The binder covers a mostly helical patch on a PE domain-containing protein from Streptomyces. Alanines and valines make up much of this surface, with charged and polar side chains among and around them.

Target sequence: MTDPVISNLRPHVWNSEQSVAFEAAIEAINGVVAAYSALIAEAENSPFSQGLVTEYRTLRTECQQVRKALRAEDTENVARVRAAYAAKLRELRESGA

Starting antibody Fv: VH: QVQLQQSGPRLVRPSQTLSLTCAISGDSINTPFLFWSWIRQSPSRGLEWLGRTHVFSSVRNDYAVSVKSRITVNPDTSRNQFTLQLNSVTPEDTALYYCAREFSTIDMHDFLYWGQGTLVTVSS VL: QSALTQPASVSGSPGQSITISCTGTSSDVVNIDIVSWYQQHPDKAPKVLLYDVTVRPSGVSSRFSGSKSGNTASLTISGLQAEDQADYHCSSVNSNGLVVFGGGTKLTVL

The two are predicted to dock like this:
């Protein structure tokens, strides 16, 4: 629950814009994680794709590490991470189609 | 607000070690998508990336081939800062030195924040 | 060896568009999909204009745009203004994950 009054009274407390931006970045990361999970599942059905499975698992783990480290008060980092992951998700959806 | 504040001597004698410090405010040095870099600039070589440190689960450093035998970049997590040490300097190491925050994740890479720059002269 | 090649200088008149190229060599595996562009005025640190070839950070004018074709990334400045007179640098990452900068381009506004 976010409250604009809280953002005005406590400079170290998140405001509603920070919470929305943070949730958007988390959603973008979650989308990329899901896309890699789907790619892993598809690649596991092919004997010639074991290098891809390893690569996708590594990439997914890196996404999970970023998600865990992201902090809502780091507004500029949140915006940059959201942009990076939103762009990657679009790329993965286009290539997977 | 993210700021990188450089400090260190501006005059170094040949064969000695160049040592600079970059203090970070507004970000934590051990953020997985942030790397902490040293870049120098001279009229003859332009911008030259020297190396970086990355501190998350462990310390990992990468160095440009041209300086790899002489460079060390050391993080100090307790002070939220990192240092450049360049050994055995010659006058060719005279340059304007910058620290910079290197953002790198998921194919995105850039240097959004830079220190103020330190002109280091190597001469007798 | 790994180098990004930029023209040493370009010029244009106010209101015109100009383009600055940044080309990787065929013998160097530079990831042209991860190109960033920096503007540098005299006595100041570089300032990011574009990253990921085309993406503008908040606060950067839409007059700056990027593109790529083959092994070349391009920065285009439309509606050229006097304050655009500066040095411009491109940067990318080579196959070993190390950062490379182009040689820089001096833009003169006539």
């Amino acid at each position: 629950m976010t409250d604009p009054v809280i953002s005005n009274l406590r400079p170290h407390v998140w405001n509603s814009e920070q919470s929305v931006a943070f949730e958007a970045a988390i959603e973008a990361i979650n989308g990329v994680v899901a896309a890699y999970s789907a790619l892993i599942a598809e690649a596991e059905n092919s004997p010639f794709s074991q290098g891809l499975v390893t690569e996708y698992r590594t990439l997914r783990t890196e996404c999970q590490q970023v998600r865990k480290a992201l902090r809502a008060e780091d507004t500029e980092n949140v915006a940059r991470v959201r942009a990076a992951y939103a762009a990657k998700l679009r790329e993965l959806r286009e290539s997977g189609a | 607000q993210v700021q990188l504040q450089q400090s260190g001597p501006r005059l170094v004698r040949p064969s000695q070690t160049l040592s600079l410090t970059c203090a970070i405010s507004g970000d934590s040095i051990n953020t997985p998508f942030l790397f902490w870099s040293w870049i120098r600039q001279s009229p003859s070589r332009g911008l030259e990336w020297l190396g970086r440190t990355h501190v998350f689960s462990s310390v990992r450093n990468d160095y440009a081939v041209s300086v790899k035998s002489r460079i060390t970049v050391n993080p100090d997590t307790s002070r939220n800062q990192f240092t450049l040490q360049l050994n055995s300097v010659t006058p060719e190491d005279t340059a304007l030195y910058y620290c910079a925050r290197e953002f790198s994740t998921i194919d995105m890479h850039d240097f959004l924040y830079w220190g103020q720059g330190t002109l280091v002269t190597v001469s007798s | 060896q790994s180098a990004l090649t930029q023209p040493a200088s370009v010029s244009g008149s106010p209101g015109q568009s100009i383009t600055i190229s940044c080309t990787g060599t065929s013998s160097d595996v530079v990831n042209i999909d991860i190109v960033s562009w920096y503007q540098q005025h005299p006595d100041k640190a570089p300032k990011v204009l574009l990253y990921d070839v085309t993406v503008r950070p908040s606060g950067v004018s839409s007059r700056f745009s990027g593109s790529k074709s083959g092994n070349t990334a391009s920065l285009t400045i439309s509606g050229l203004q006097a304050e655009d007179q500066a040095d411009y640098h491109c940067s990318s990452v080579n196959s070993n994950g190390l950062v490379v900068f182009g040689g820089g381009t001096k833009l003169t506004v006539l």

Numbering runs sequentially along each chain, with no antibody scheme, and binder residues are marked heavy or light. All structures and binding outcomes here are computed, and none is backed by experiment. Each candidate is compared with its parent, the best design so far.

Problem: Heavy F33 rests against target V66, L70, N77 and V81, and heavy L112 against target E76 and R80. What do F33->M and L112->I do?

Solution: The modelled interaction gets much weaker, and the starting design stays the parent. No reliable binding pose emerges. Flexible methionine may be a poor substitute for a flat ring, though either substitution could be responsible.

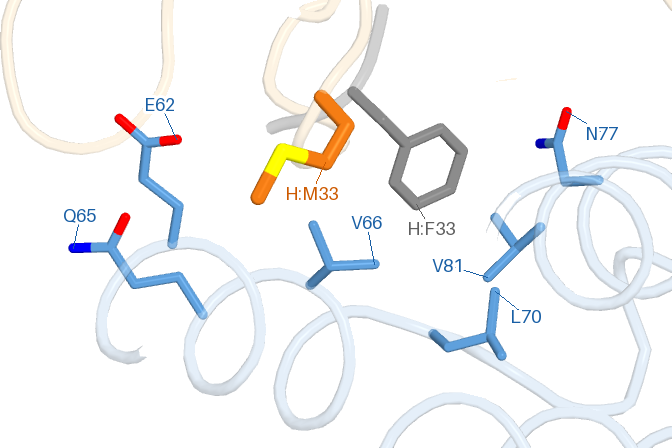
Heavy F33->M on the parent's pose near target V66, L70 and V81, with the old side chain gray, the new one orange and target residues blue. Each close-up shows one of several predicted models, with close polar atoms joined by dashes; some don't hold up in repeat predictions, and the text doesn't count them.

Problem: Light V55 and V99 have no steady contact with the target. How do V55->K and V99->T fare?

Solution: They bring a large predicted loss and are dropped. The model cannot place the antibody with confidence, which the parent's contacts do not explain.

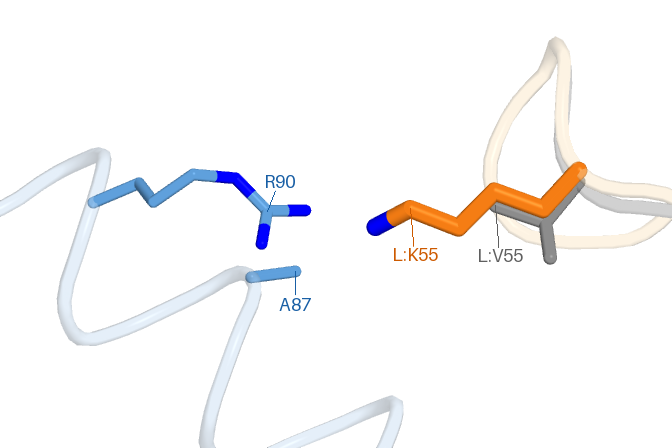
Light V55->K on the parent's pose, near target A87 and R90.

Problem: Heavy F33 sits on the patch around target V66 and L70, while heavy I106 meets target A84, Y85 and K88. What follows from F33->Y and I106->F?

Solution: A large predicted gain makes this the new parent. Both positions keep their partners. Heavy T105 trades its hydrogen bond to target Y85 for packing against A84 and Y85, light S58 gains a backbone hydrogen bond to target E76, and heavy D27 loses its bond to target N77. Heavy R101 also no longer sits near the like charge of target R80. The larger side chains may fill the interface better, but their contributions cannot be separated.

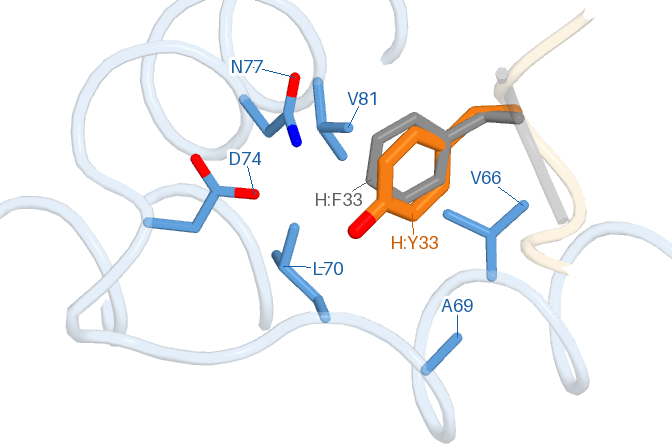
Heavy F33->Y among target V66, L70, N77 and V81.

Problem: Heavy M108 lies on target R80, A83 and A84, heavy L112 touches target E76, and light V93 has no steady partner. What about M108->I, L112->A and V93->I?

Solution: The modelled interaction gets stronger, and all three carry forward. Heavy I108 keeps the same neighbours, heavy A112 only grazes target R80, and light I93 still lacks a partner. A stiffer, branched side chain may suit the target's alanines, but the contacts show no clear cause.

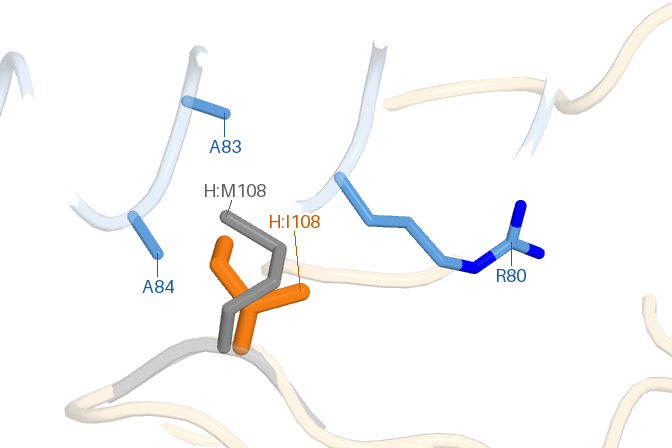
Heavy M108->I beside target R80, A83 and A84.

Problem: Heavy Y33 contacts target V66, L70, N77 and V81, and heavy F106 contacts target A84, Y85 and K88. What if Y33->F and F106->I restore the original residues?

Solution: This candidate is much less likely to bind, by the model, so the parent stands. Heavy F33 swaps target V81 for A69. Heavy T105 regains its hydrogen bond but leaves target A84, and heavy I108 leaves target A83. This supports the idea that the tyrosine and phenylalanine pair helps nearby residues pack.

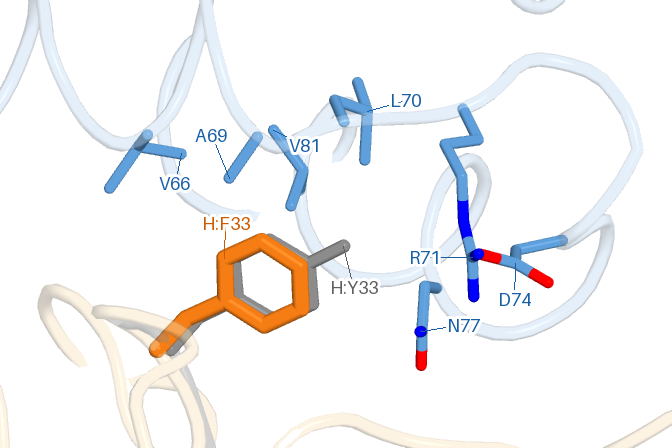
Heavy Y33->F with target V66, A69, L70 and V81.

Problem: Heavy F106 covers target A84, Y85 and K88, and heavy A112 brushes target R80. What comes of F106->E with A112->D?

Solution: The predicted loss is large, and neither is kept. The complex has no dependable pose. Although lysine and arginine are nearby, the cost of stripping water from the new carboxylates may outweigh any attraction.

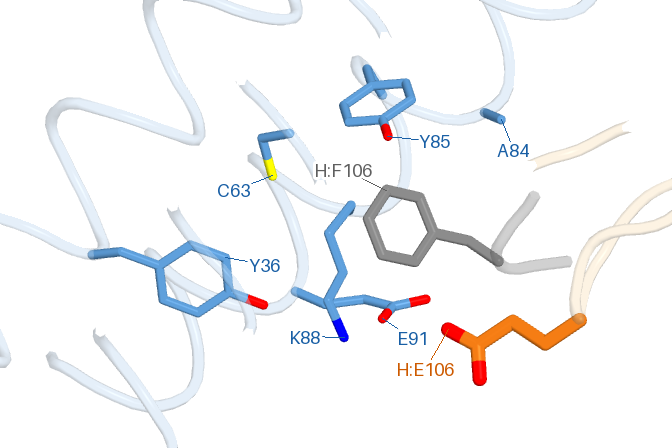
Heavy F106->E near target A84, Y85, K88 and E91.

Problem: Heavy R101 hydrogen-bonds to target N77. How does R101->L do alongside heavy F106->E, which replaces the ring beside target Y85?

Solution: The modelled interaction is far weaker, leaving the parent in place. Again no convincing pose forms. Glutamate at heavy 106 is the common suspect, but it is never tested alone, and leucine cannot make arginine's side-chain hydrogen bond.

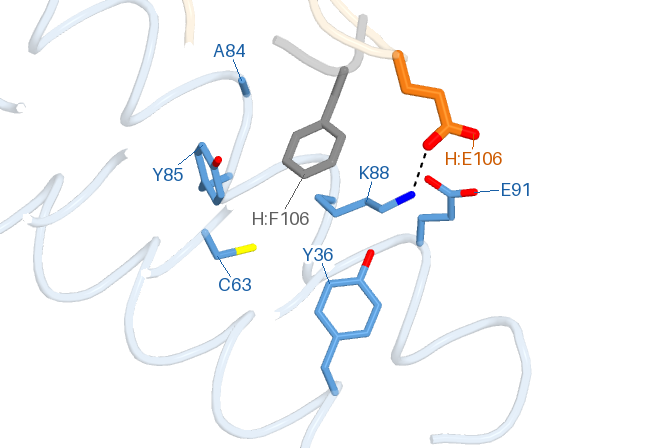
Heavy F106->E with target Y36, A84, Y85 and K88.

Problem: Heavy R101 bonds to target N77, and heavy F103 lies against target R80 and V81. What happens with R101->Y and F103->Y?

Solution: A large predicted loss rules out the pair. Heavy Y101 still bonds to target N77, and heavy Y103 adds a hydrogen bond to the backbone of target V81. However, the pose shifts and heavy Y33 loses V81, so accommodating the tyrosines may disturb the wider fit.

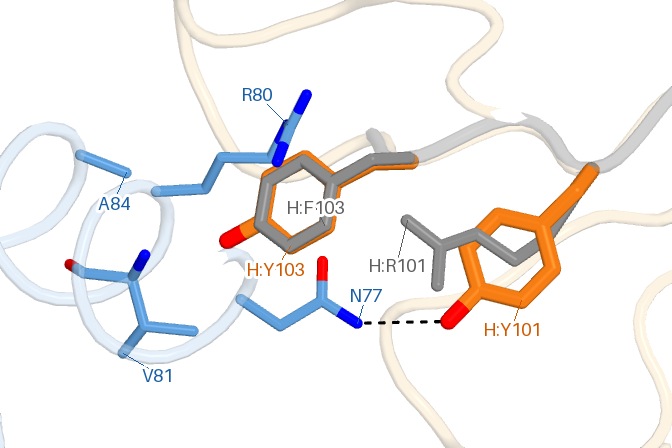
Heavy F103->Y and R101->Y beside target N77, R80 and V81.

Problem: Heavy Y33 touches the target's V66 patch, heavy F106 its Y85 patch, and heavy I108 its R80, A83 and A84. Where do Y33->F, F106->I and I108->D lead?

Solution: Binding becomes much less likely, by the model, and the parent remains. No pose is trustworthy. The two reversions already fare badly together, so any extra cost of aspartate against the target's alanines is uncertain.

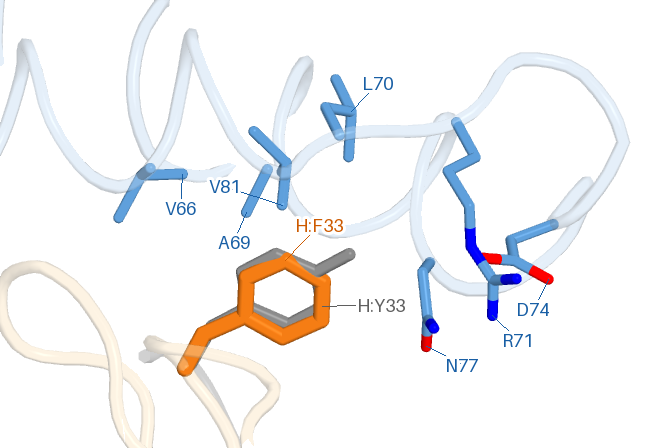
Heavy Y33->F near target V66, L70 and N77.

Problem: Heavy L34 skims target N77, and heavy T105 rests on target A84 and Y85. What is the effect of L34->I and T105->D?

Solution: Both are discarded after a large predicted loss. The antibody's placement becomes uncertain. A charge may sit badly against the alanine and aromatic ring, or isoleucine may disturb the first heavy-chain loop.

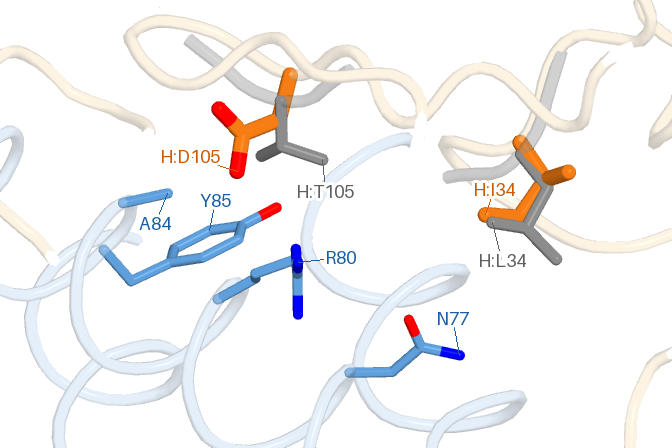
Heavy T105->D and L34->I on the parent's pose, with target N77, A84 and Y85.

Problem: Heavy L34 just reaches target N77, light Y51 leans on target R80, and light P57 grazes target E76 and R80. What do L34->Y, Y51->Q and P57->R yield?

Solution: The modelled interaction weakens sharply, and none carries forward. With no credible pose to inspect, losing the ring beside target R80 is only one possible cause.

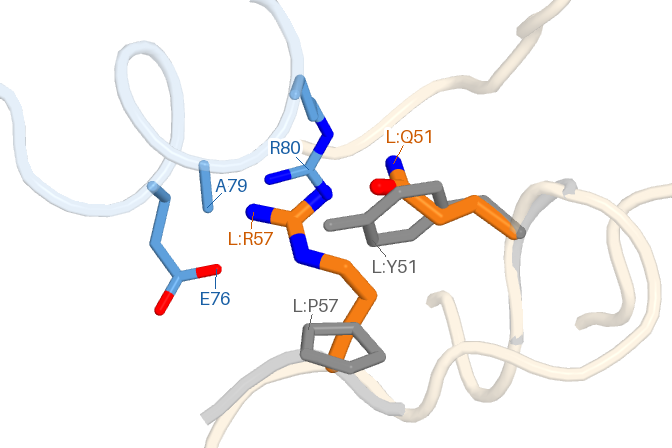
Light P57->R and Y51->Q on the parent's pose, with target E76, A79 and R80.

Problem: Heavy T105 contacts target A84 and Y85, while light V55 has no steady partner. How do T105->V and V55->K turn out?

Solution: There is a predicted gain, and this candidate becomes the parent. Heavy V105 keeps both contacts, and light K55 reaches target A83. Valine resembles threonine with a methyl in place of the hydroxyl, which may suit a nonpolar contact, though either substitution could help. Light V55->K also appears in the second candidate, so that loss may reflect light V99->T or the different parent.

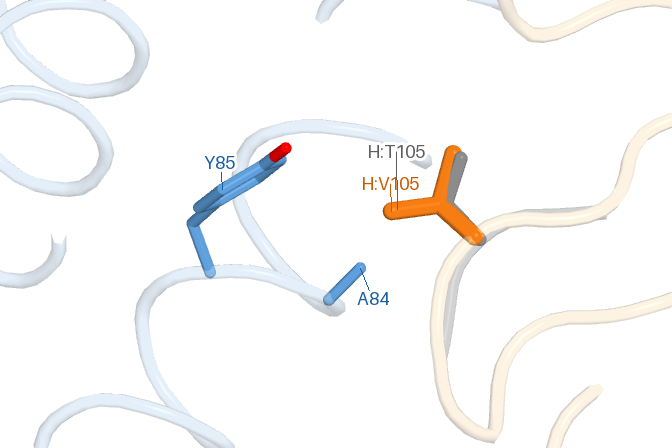
Heavy T105->V against target A84 and Y85.

Problem: Heavy F103 spans target R80 and V81, and light S58 makes a backbone hydrogen bond to target E76. What results from F103->Q and S58->K?

Solution: The parent holds, as the modelled interaction gets much weaker. Light K58 preserves the backbone bond, but heavy Q103 touches only target R80. Lost nonpolar contact with target V81 is a plausible cause.

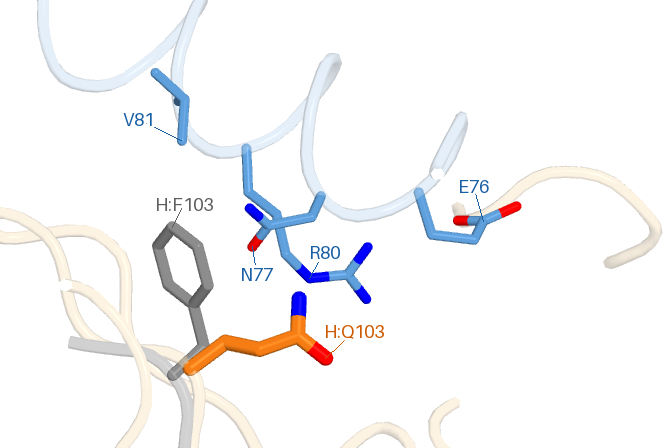
Heavy F103->Q near target R80 and V81.

Problem: With heavy R101 bonded to target N77 and heavy F103 on target R80 and V81, what do R101->Y and F103->N do?

Solution: They produce a large predicted loss and are set aside. Heavy Y101 keeps the hydrogen bond and heavy P32 gains target V66, but heavy N103 misses target V81. This again suggests a role for phenylalanine, although heavy Y101 may share the blame.

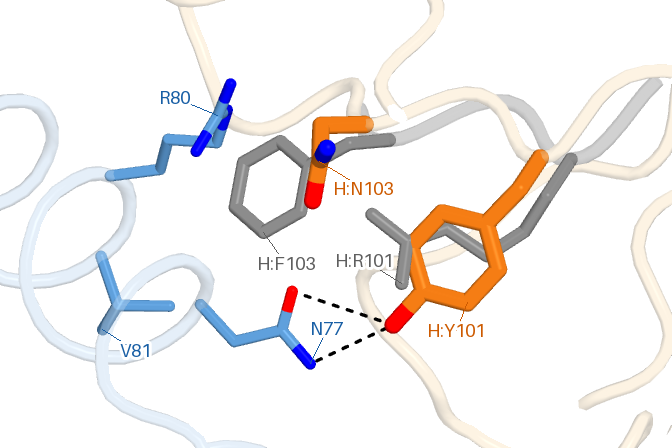
Heavy F103->N and R101->Y with target N77, R80 and V81.

Problem: Light Y51 lies against target R80, and light P57 brushes target E76 and R80. What about Y51->H with P57->G?

Solution: By the model, this candidate is far less likely to bind, and it is not kept. Light H51 scarcely reaches target R80, and light G57 has no steady contact. Heavy I108 loses target R80 and A83, heavy Y33 loses target A69, and heavy D107 nears the like charge of target E91. New hydrogen bonds from heavy D27 to target N77 and heavy Y113 to target E76 apparently cannot compensate.

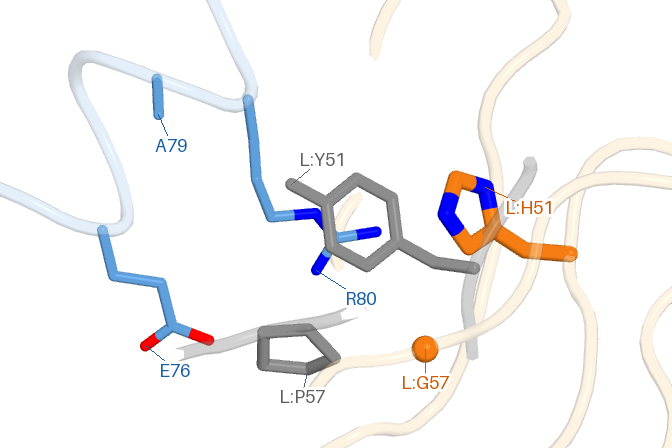
Light Y51->H and P57->G near target E76, A79 and R80.

The best design is the twelfth candidate, a large predicted gain over the start with a confidently modelled interface. It carries heavy F33->Y, T105->V, I106->F, M108->I and L112->A, plus light V55->K and V93->I.

Final sequence: VH: QVQLQQSGPRLVRPSQTLSLTCAISGDSINTPYLFWSWIRQSPSRGLEWLGRTHVFSSVRNDYAVSVKSRITVNPDTSRNQFTLQLNSVTPEDTALYYCAREFSVFDIHDFAYWGQGTLVTVSS VL: QSALTQPASVSGSPGQSITISCTGTSSDVVNIDIVSWYQQHPDKAPKVLLYDVTKRPSGVSSRFSGSKSGNTASLTISGLQAEDQADYHCSSINSNGLVVFGGGTKLTVL

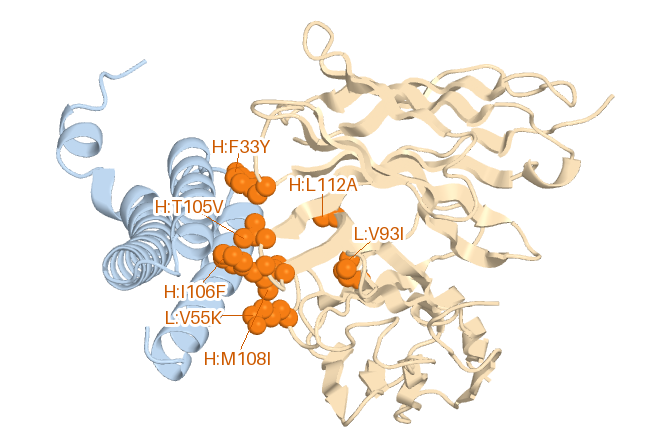
The final complex, with the target pale blue, the binder pale orange and side chains that differ from the start as orange spheres.

Against this target, the predictions favor aromatic and nonpolar packing, although every substitution is tested in company. The preferred rings are heavy Y33 over target V66, A69 and L70, heavy F103 over target R80 and V81, heavy F106 over target A84, Y85 and K88, and light Y51 beside target R80. Branched heavy V105 and I108 complete the cover around target A84, and light K55 touches target A83. Polar links run from heavy R101 to target N77 and from light S58 to target E76, with a salt bridge between heavy D110 and target R80.

The predictions argue against acidic side chains at heavy 105 and 106, small polar replacements for heavy F103 or light Y51, and extra hydrogen bonds that come at the expense of packing.